User: The target is an ASCH domain-containing protein.

Target sequence: MLTEKPIIEREKPPKRLRFADPLPELVLSGEKNATWRIDDDKNLQIGDILSLQRMDDTEFGRAEVTGIKDTKFGELTEEDKIGHEKFLSDDDMLRTYSDYYNRAVFLDTSLKIVRFELK

Starting nanobody, numbered sequentially: QVQLVESGGGLVQPGGSLRLSCAASGSVPSIVVMGWYRQAPGEQRESVASMLGSSQAWYADSVKGRFTISRDNAKNTVALQMNSLKPEDTAVYYCHAVQGRNREQILYWGQGTQVTVSS

Structure prediction before any mutation:
């Protein structure tokens, strides 16, 4: 970080991401450092600061977005899956995301991989 | 709307076992997380175990190795097998469910079932 000095005192407010149990504990342990999002309505970008929150809106950590990749569920590589919670099968994965978004999700559905590092 | 109905609580001796069950009923949409919280008299409600989809289970440290969560997604039920029960497990146990993600996320709670571990 080159920092001489941070002149800008006012930084952009962090973008809030809520995580249902059991995901906060995976983030805090370091096992999870990526989130997969369909239709990213927060327009997450590299360099964004995240407020990581539980479902009761209690913040459990802060993070910086370090990577963004657009892909499809059927095109996820083993490298893409590093740092993300695992699924027992593609069917379980697709059902989980169908439940998250209350819509059908298929292998050709697009997703954004958002990588982050705890601060 | 979703209603959560718990069963299986009761009085048991230390070292005993109980199995709690919870079924989601009513107009049952996409339920992404089901889990269990508990509250002892005079204490805050605490998370005991949660399951995201069918793949990712989490347990509080105080119950790891003794409790097992399972879901039957076809019937929208979650169970908590509680083995090697201790007096400090005495509490009201609440079923909990999460529908959706982000904008339309809704939390549901059961009315609770008493578990008492006592000689």
């Amino acid at each position: 970080m080159l920092t001489e000095k941070p002149i800008i005192e006012r930084e952009k407010p962090p973008k809030r991401l809520r995580f249902a149990d059991p995901l906060p504990e995976l983030v805090l342990s370091g096992e999870k450092n990526a989130t997969w999002r369909i239709d990213d309505d927060k327009n997450l970008q590299i360099g964004d600061i995240l407020s990581l929150q539980r479902m009761d809106d209690t913040e459990f950590g802060r993070a910086e977005v370090t990577g963004i990749k657009d892909t499809k569920f059927g095109e996820l590589t083993e490298e893409d899956k590093i740092g993300h919670e695992k699924f027992l099968s593609d069917d379980d994965m697709l059902r989980t995301y169908s439940d998250y978004y209350n819509r059908a999700v298929f292998l050709d559905t697009s997703l954004k991989i958002v990588r982050f590092e705890l601060k | 709307q979703v209603q959560l109905v718990e069963s299986g609580g009761g009085l048991v001796q230390p070292g005993g076992s109980l199995r709690l069950s919870c079924a989601a009923s009513g107009s049952v949409p996409s339920i992404v997380v089901m889990g269990w919280y508990r509250q002892a008299p005079g204490e805050q409600r605490e998370s005991v175990a949660s399951m995201l989809g069918s793949s990712q289970a989490w347990y509080a440290d105080s119950v790891k190795g003794r409790f097992t969560i399972s879901r039957d997604n076809a019937k929208n039920t979650v169970a908590l097998q509680m083995n090697s029960l201790k007096p400090e497990d005495t509490a009201v146990y609440y079923c909990h469910a999460v529908q959706g993600r982000n904008r339309e996320q809704i939390l549901y709670w059961g009315q609770g079932t008493q578990v008492t571990v006592s000689s």

Model: All structures and outcomes here are computed predictions, with no experiment to confirm them.

User: What does Gly53→Ala/Val98→Arg/Gly100→Leu do to the nanobody?

Model: It makes a far poorer predicted binder, so the starting design remains the running best. In that design, CDR2's Gly53 grazes target Asp92 and Thr96, while CDR3's Val98 and Gly100 lie near target Met55 and Asp99/Tyr100 respectively. The variant cannot be placed reliably. Every edit adds bulk, so crowding is plausible, but none can be singled out.

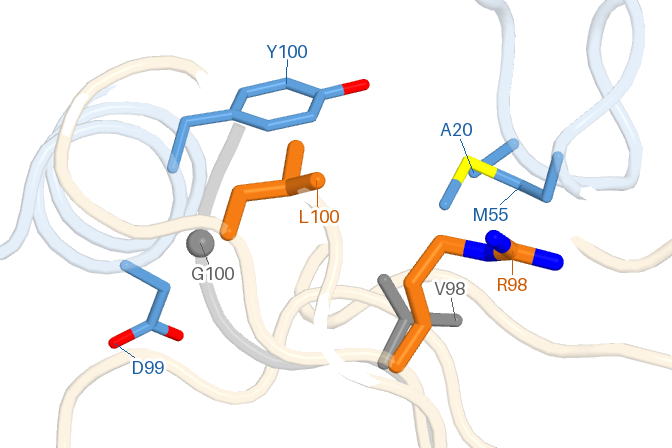
Gly100→Leu and Val98→Arg laid onto the earlier pose near target Met55, Asp99 and Tyr100, with old side chains gray, new ones orange and target residues blue. Only one of the repeated predictions is pictured each time, with dashes for its possible hydrogen bonds; the text follows the consensus of the predictions, so the two can differ.

User: How about Gln105→Leu in CDR3?

Model: This is expected to enhance affinity greatly, and it becomes the running best. Glutamine rests against target Met55. Leucine keeps that contact, reaches target Tyr100 and hydrogen-bonds through its backbone to target Arg18. A hydrophobic side chain probably suits the methionine and aromatic ring better than a polar amide does.

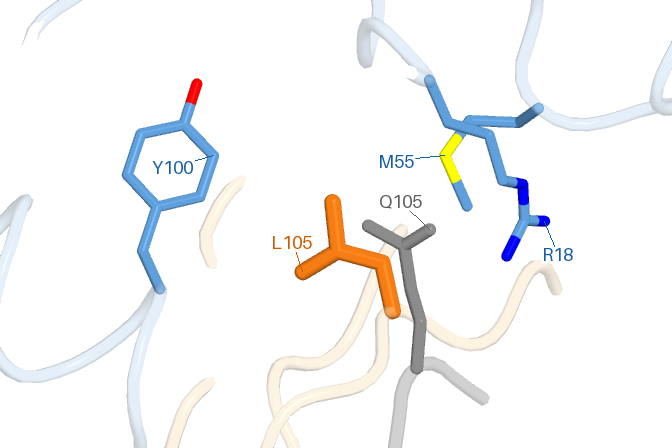
Gln105→Leu with target Arg18, Met55 and Tyr100.

User: And Leu52→Gly in CDR2?

Model: The predicted effect is strongly negative. Leucine nestles against target Leu23, Thr96 and Tyr100, whereas the glycine variant has no dependable pose. Removing the side chain likely empties a hydrophobic contact that anchors the loop.

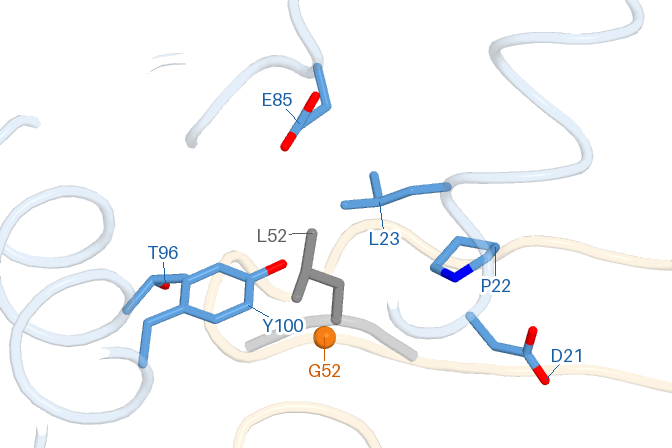
Leu52→Gly laid onto the earlier pose near target Leu23, Thr96 and Tyr100.

User: What happens with Leu105→Glu?

Model: The variant is a much poorer predicted binder, so leucine stays. Glutamate forms a salt bridge with target Arg18 and still meets target Met55, but the Tyr100 contact and the backbone hydrogen bond disappear. The charge pair apparently cannot make up for the lost hydrophobic packing.

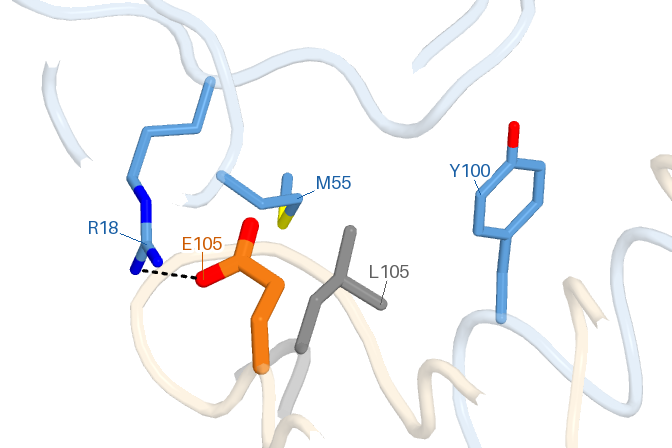
Leu105→Glu with target Arg18, Met55 and Tyr100.

User: What about Leu52→Asn?

Model: It is expected to reduce affinity sharply, and again no trustworthy pose emerges. Asparagine is close to leucine in size but polar. Together with the glycine result, this suggests that the patch around target Leu23 and Tyr100 needs a nonpolar partner.

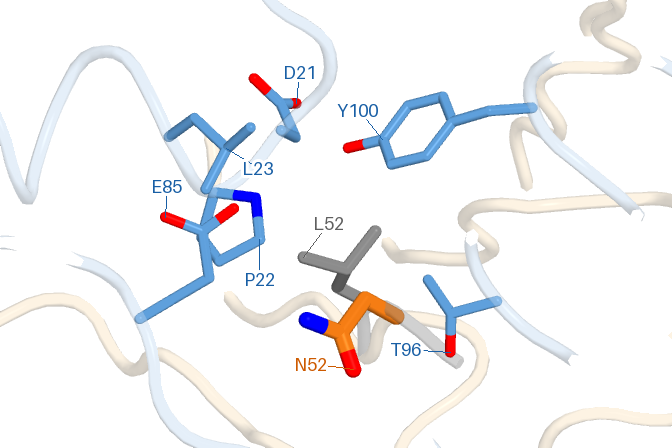
Leu52→Asn laid onto the earlier pose near target Leu23, Thr96 and Tyr100.

User: How does Val33→Thr/Ser54→Gly/Asn102→Gly fare?

Model: The predicted effect is positive, and all three edits enter the running best. In CDR1, threonine keeps valine's contact with target Asp21 and adds a hydrogen bond to that residue's backbone, as its hydroxyl allows. In CDR2, Gly54 bonds to target Asp92 through its backbone, replacing serine's hydrogen bond. CDR3's position 102 touches the target only lightly before and after. The extra bond is a plausible explanation, but the edits are not separated.

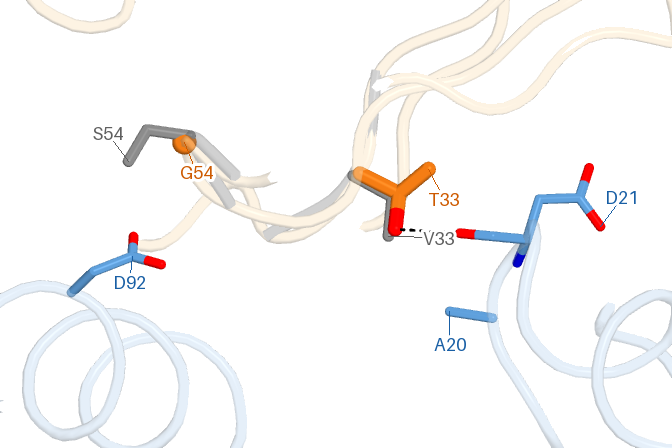
Val33→Thr and Ser54→Gly with target Ala20, Asp21 and Asp92.

User: What does Leu105→Phe do?

Model: It gives a poorer predicted binder. Phenylalanine meets target Met55 and Tyr100 just as leucine does, but binder Val98 loses its contact with target Ala20. The larger, rigid ring may shift its neighbors, so being hydrophobic seems insufficient here.

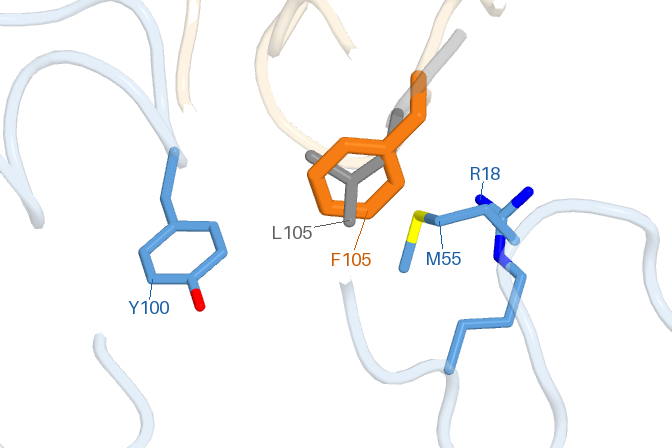
Leu105→Phe with target Arg18, Met55 and Tyr100.

User: And Val32→Met/Ser50→Pro/Gly102→Ser?

Model: The predicted effect is negative and large. In CDR1, Met32 trades valine's contacts with target Asp99 and Tyr100 for Thr96. CDR2's Pro50 presses on target Asp21 and Pro22, which serine only skims, and Ser102 gains a backbone hydrogen bond with target Tyr100. Meanwhile, binder His96 loses its bond to Asp21, and binder Gly54 its bond to target Asp92. These losses may outweigh the gains, though the responsible edit is unclear.

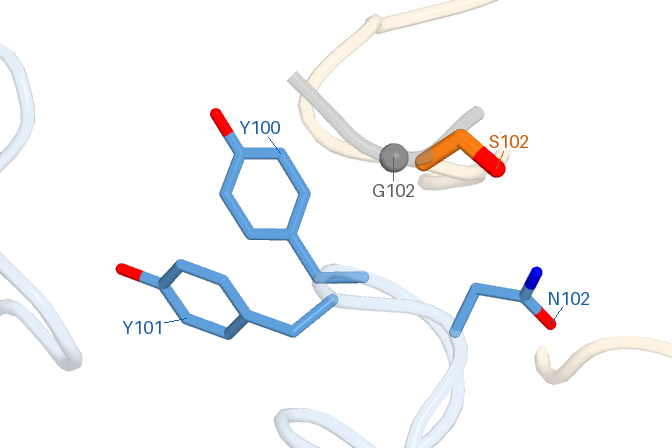
Gly102→Ser with target Tyr100, Tyr101 and Asn102.

User: What about Gly54→His/Ser55→Met/Gly102→Gln?

Model: The predicted effect is about neutral, and the running best stands. His54 leans on target Asp92 in place of glycine's backbone hydrogen bond. Binder Met55 finds no lasting contact where serine brushes target Leu88 and Asp92, and Gln102 stays peripheral. These positions seem tolerant, although opposing effects could cancel.

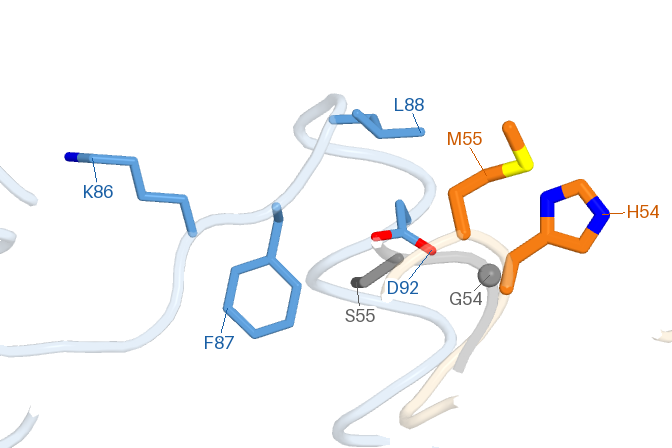
Ser55→Met and Gly54→His with target Lys86, Phe87, Leu88 and Asp92.

User: How about Ser55→Arg/Gly102→Val/Leu107→Asn?

Model: Together they are expected to reduce affinity. Arg55 settles against target Leu88, and Val102 makes only glancing contact. CDR3's Asn107 keeps leucine's contact with target Met55 and adds a hydrogen bond to its backbone. However, binder His96 lets go of target Asp21. That loss, or a polar group beside the methionine, could explain the decline.

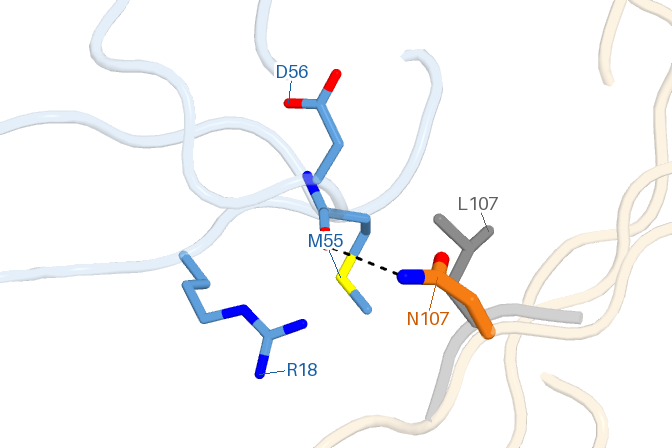
Leu107→Asn with target Arg18, Met55 and Asp56.

User: What does Gly102→Phe do alone?

Model: Predicted affinity is essentially unchanged, so glycine stays. Like glycine, phenylalanine only grazes target Tyr101 and Asn102. The ring apparently finds no pocket to fill.

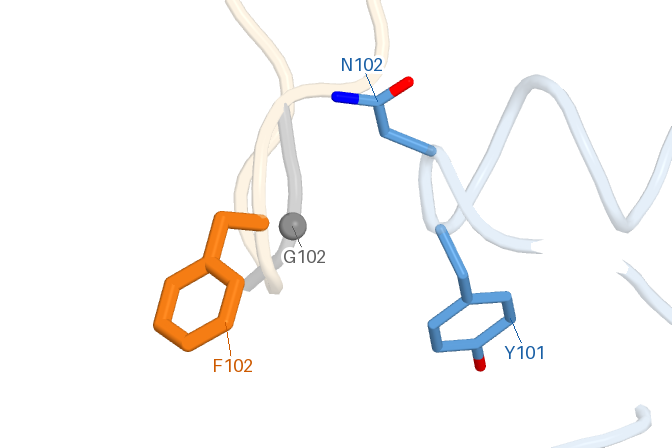
Gly102→Phe with target Tyr101 and Asn102.

User: And Ser30→Gly in CDR1?

Model: The variant is neither a better nor a poorer predicted binder, and serine is kept. Serine lies against target Asp99 and Asn102, while glycine retains only a faint touch on Asp99. Those side-chain contacts seem to contribute little.

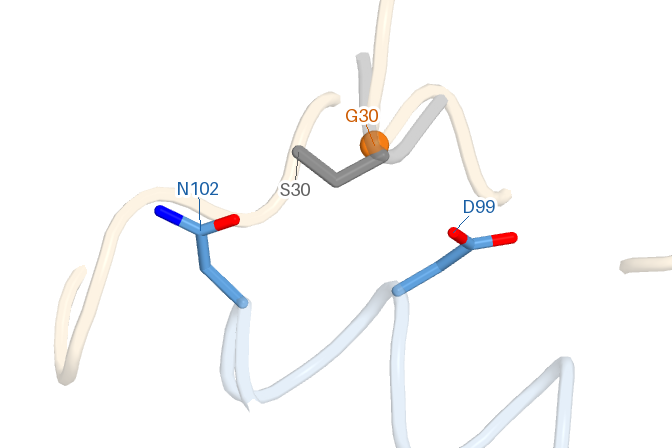
Ser30→Gly with target Asp99 and Asn102.

User: What happens with Ile31→Lys/Gly100→Lys/Leu105→His?

Model: This is a far poorer predicted binder, with no reliable placement on the target. In the running best, CDR1's Ile31 and CDR3's Gly100 both sit lightly against target Asp99, but lysines there bring no evident reward for their opposite charge. Histidine also replaces the leucine lying against target Met55 and Tyr100. Crowding or lost hydrophobic contact could be responsible.

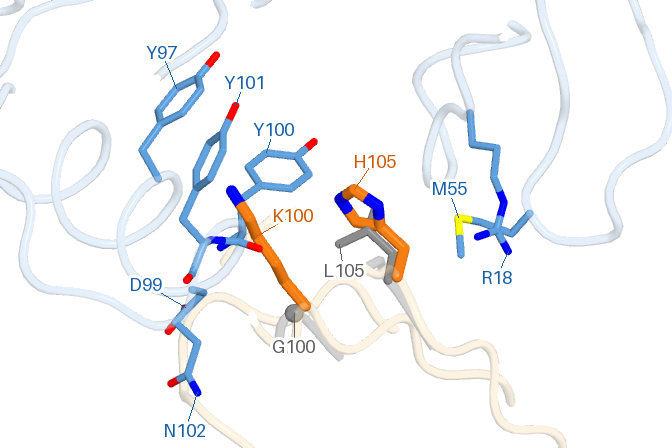
Leu105→His and Gly100→Lys laid onto the earlier pose near target Met55, Asp99 and Tyr100.

User: How does Gln56→Ile in CDR2 fare?

Model: It is a better predicted binder and becomes the running best. Glutamine has no consistent contact at this stage, whereas isoleucine packs against target Glu85, Lys86 and Phe87. Neighboring binder Ser55 also gains a hydrogen bond to the backbone of target Leu88. The compact, branched side chain probably fits the nonpolar parts of this target loop and steadies CDR2.

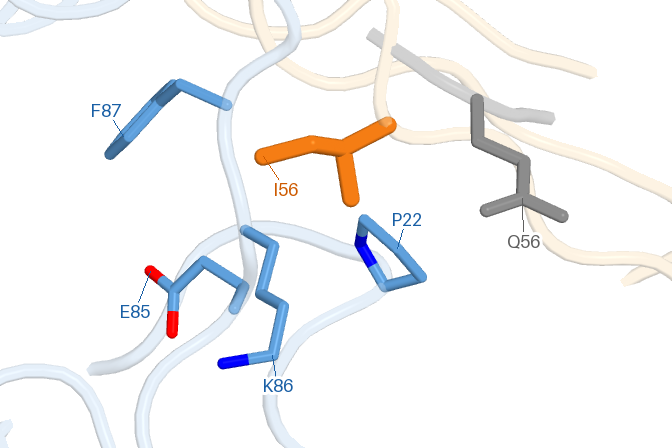
Gln56→Ile with target Pro22, Glu85, Lys86 and Phe87.

User: What about Gly54→Gln/Ile56→Thr/Leu105→Glu?

Model: The predicted effect is negative. Gln54 preserves the backbone bond to target Asp92, but Thr56 only skims the loop that isoleucine packs against. Glu105 again pairs with target Arg18 and gives up Tyr100, while binder Arg103 loses its links to target Asp39 and Asp41. Glu105 is a likely contributor given its result alone, though the other edits may matter too.

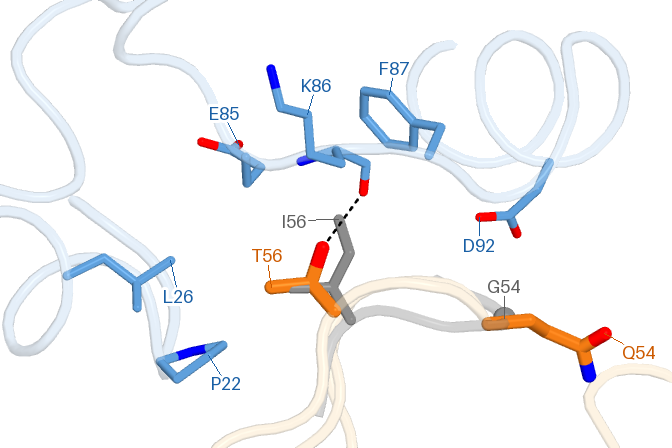
Ile56→Thr and Gly54→Gln with target Glu85, Lys86, Phe87 and Asp92.

User: And Ser30→Asn/Ile56→Tyr/Leu105→Glu?

Model: This combination is expected to reduce affinity substantially. Asn30 reproduces serine's contacts with target Asp99 and Asn102. Tyr56 keeps target Glu85 but exchanges Lys86 and Phe87 for Pro22 and Leu26, and Glu105 once more trades target Tyr100 for the Arg18 salt bridge. Replacing both aliphatic side chains probably costs more than the new contacts return.

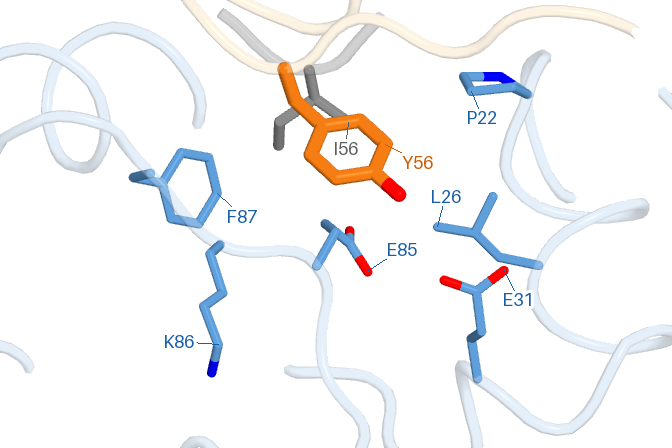
Ile56→Tyr with target Pro22, Leu26, Glu85, Lys86 and Phe87.

User: What does Arg103→Lys in CDR3 do?

Model: Its predicted effect is roughly neutral, so arginine remains. Lysine keeps the hydrogen bond to the backbone of target Asp39 but loses the salt bridge and packing with target Asp41. That charge pair seems dispensable, perhaps because water competes for it.

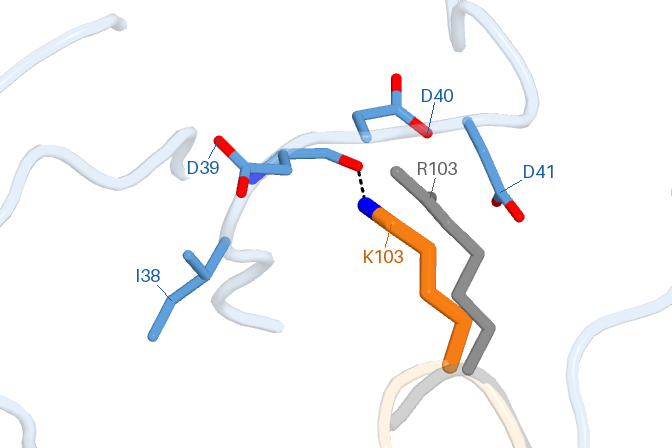
Arg103→Lys with target Asp39, Asp40 and Asp41.

User: How about Leu52→Ile?

Model: The result is a poorer predicted binder. Isoleucine still meets target Leu23 and Tyr100 and adds Pro22, but binder Thr33 and His96 both lose their hydrogen bonds with target Asp21. Branching closer to the backbone may nudge the interface out of register, suggesting that shape matters alongside hydrophobicity.

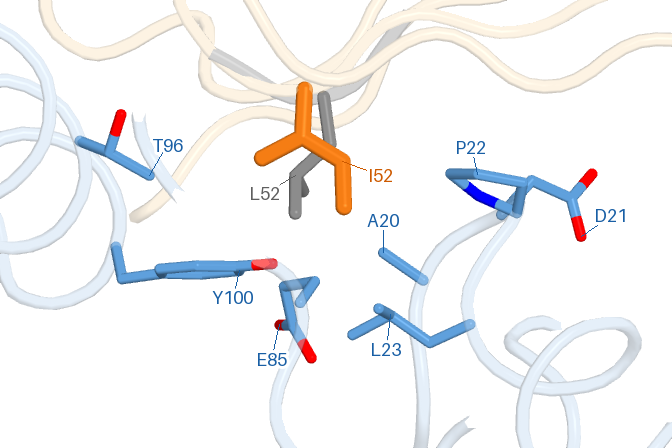
Leu52→Ile with target Asp21, Pro22, Leu23 and Tyr100.

User: And Ile56→Tyr by itself?

Model: It is expected to reduce affinity, so isoleucine stays. Packing against target Glu85, Lys86 and Phe87 dwindles to a light touch on Lys86, and binder Ser55 loses its bond to the backbone of target Leu88. The ring seems too large or flat to take isoleucine's place.

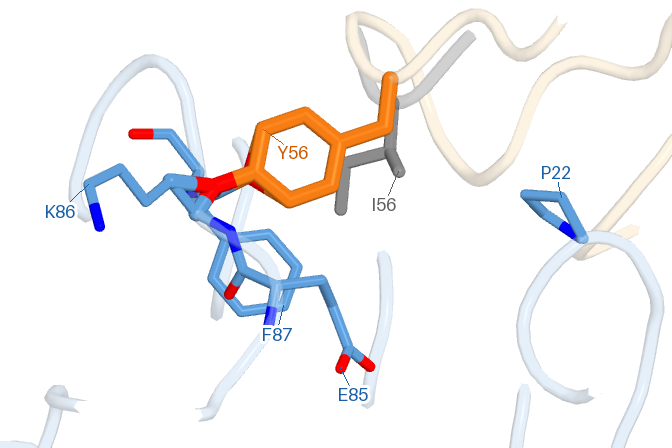
Ile56→Tyr with target Pro22, Glu85, Lys86 and Phe87.

User: Which design is best overall?

Model: The one carrying Val33→Thr/Ser54→Gly/Gln56→Ile/Asn102→Gly/Gln105→Leu. It is a far better predicted binder than the start, with a confidently modelled interface.

Final sequence: QVQLVESGGGLVQPGGSLRLSCAASGSVPSIVTMGWYRQAPGEQRESVASMLGGSIAWYADSVKGRFTISRDNAKNTVALQMNSLKPEDTAVYYCHAVQGRGRELILYWGQGTQVTVSS

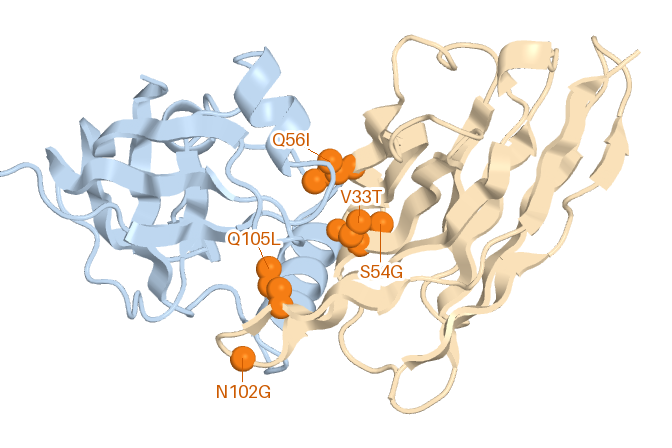
The final complex, with the target pale blue, the binder pale orange and side chains that differ from the start as orange spheres.

User: What does this target want from a binder?

Model: The predictions favor three well-fitted aliphatic side chains: Leu52 against target Leu23 and Tyr100, Leu105 against target Met55 and Tyr100, and Ile56 along target Glu85 to Phe87. Around them, binder Thr33, Tyr37 and His96 hydrogen-bond with target Asp21, and several poorer predicted binders lose part of that network. Binder Gly54 and Ser55 bond to target Asp92, but they appear more adaptable, as do binder positions 30 and 102. Arginine and lysine serve about equally at 103.

The predictions argue against glycine, asparagine or even isoleucine at 52, aromatic rings at 56 or 105, and giving up Leu105 for a salt bridge. Enlarging binder Gly100 also looks risky, though it is only tried alongside other edits.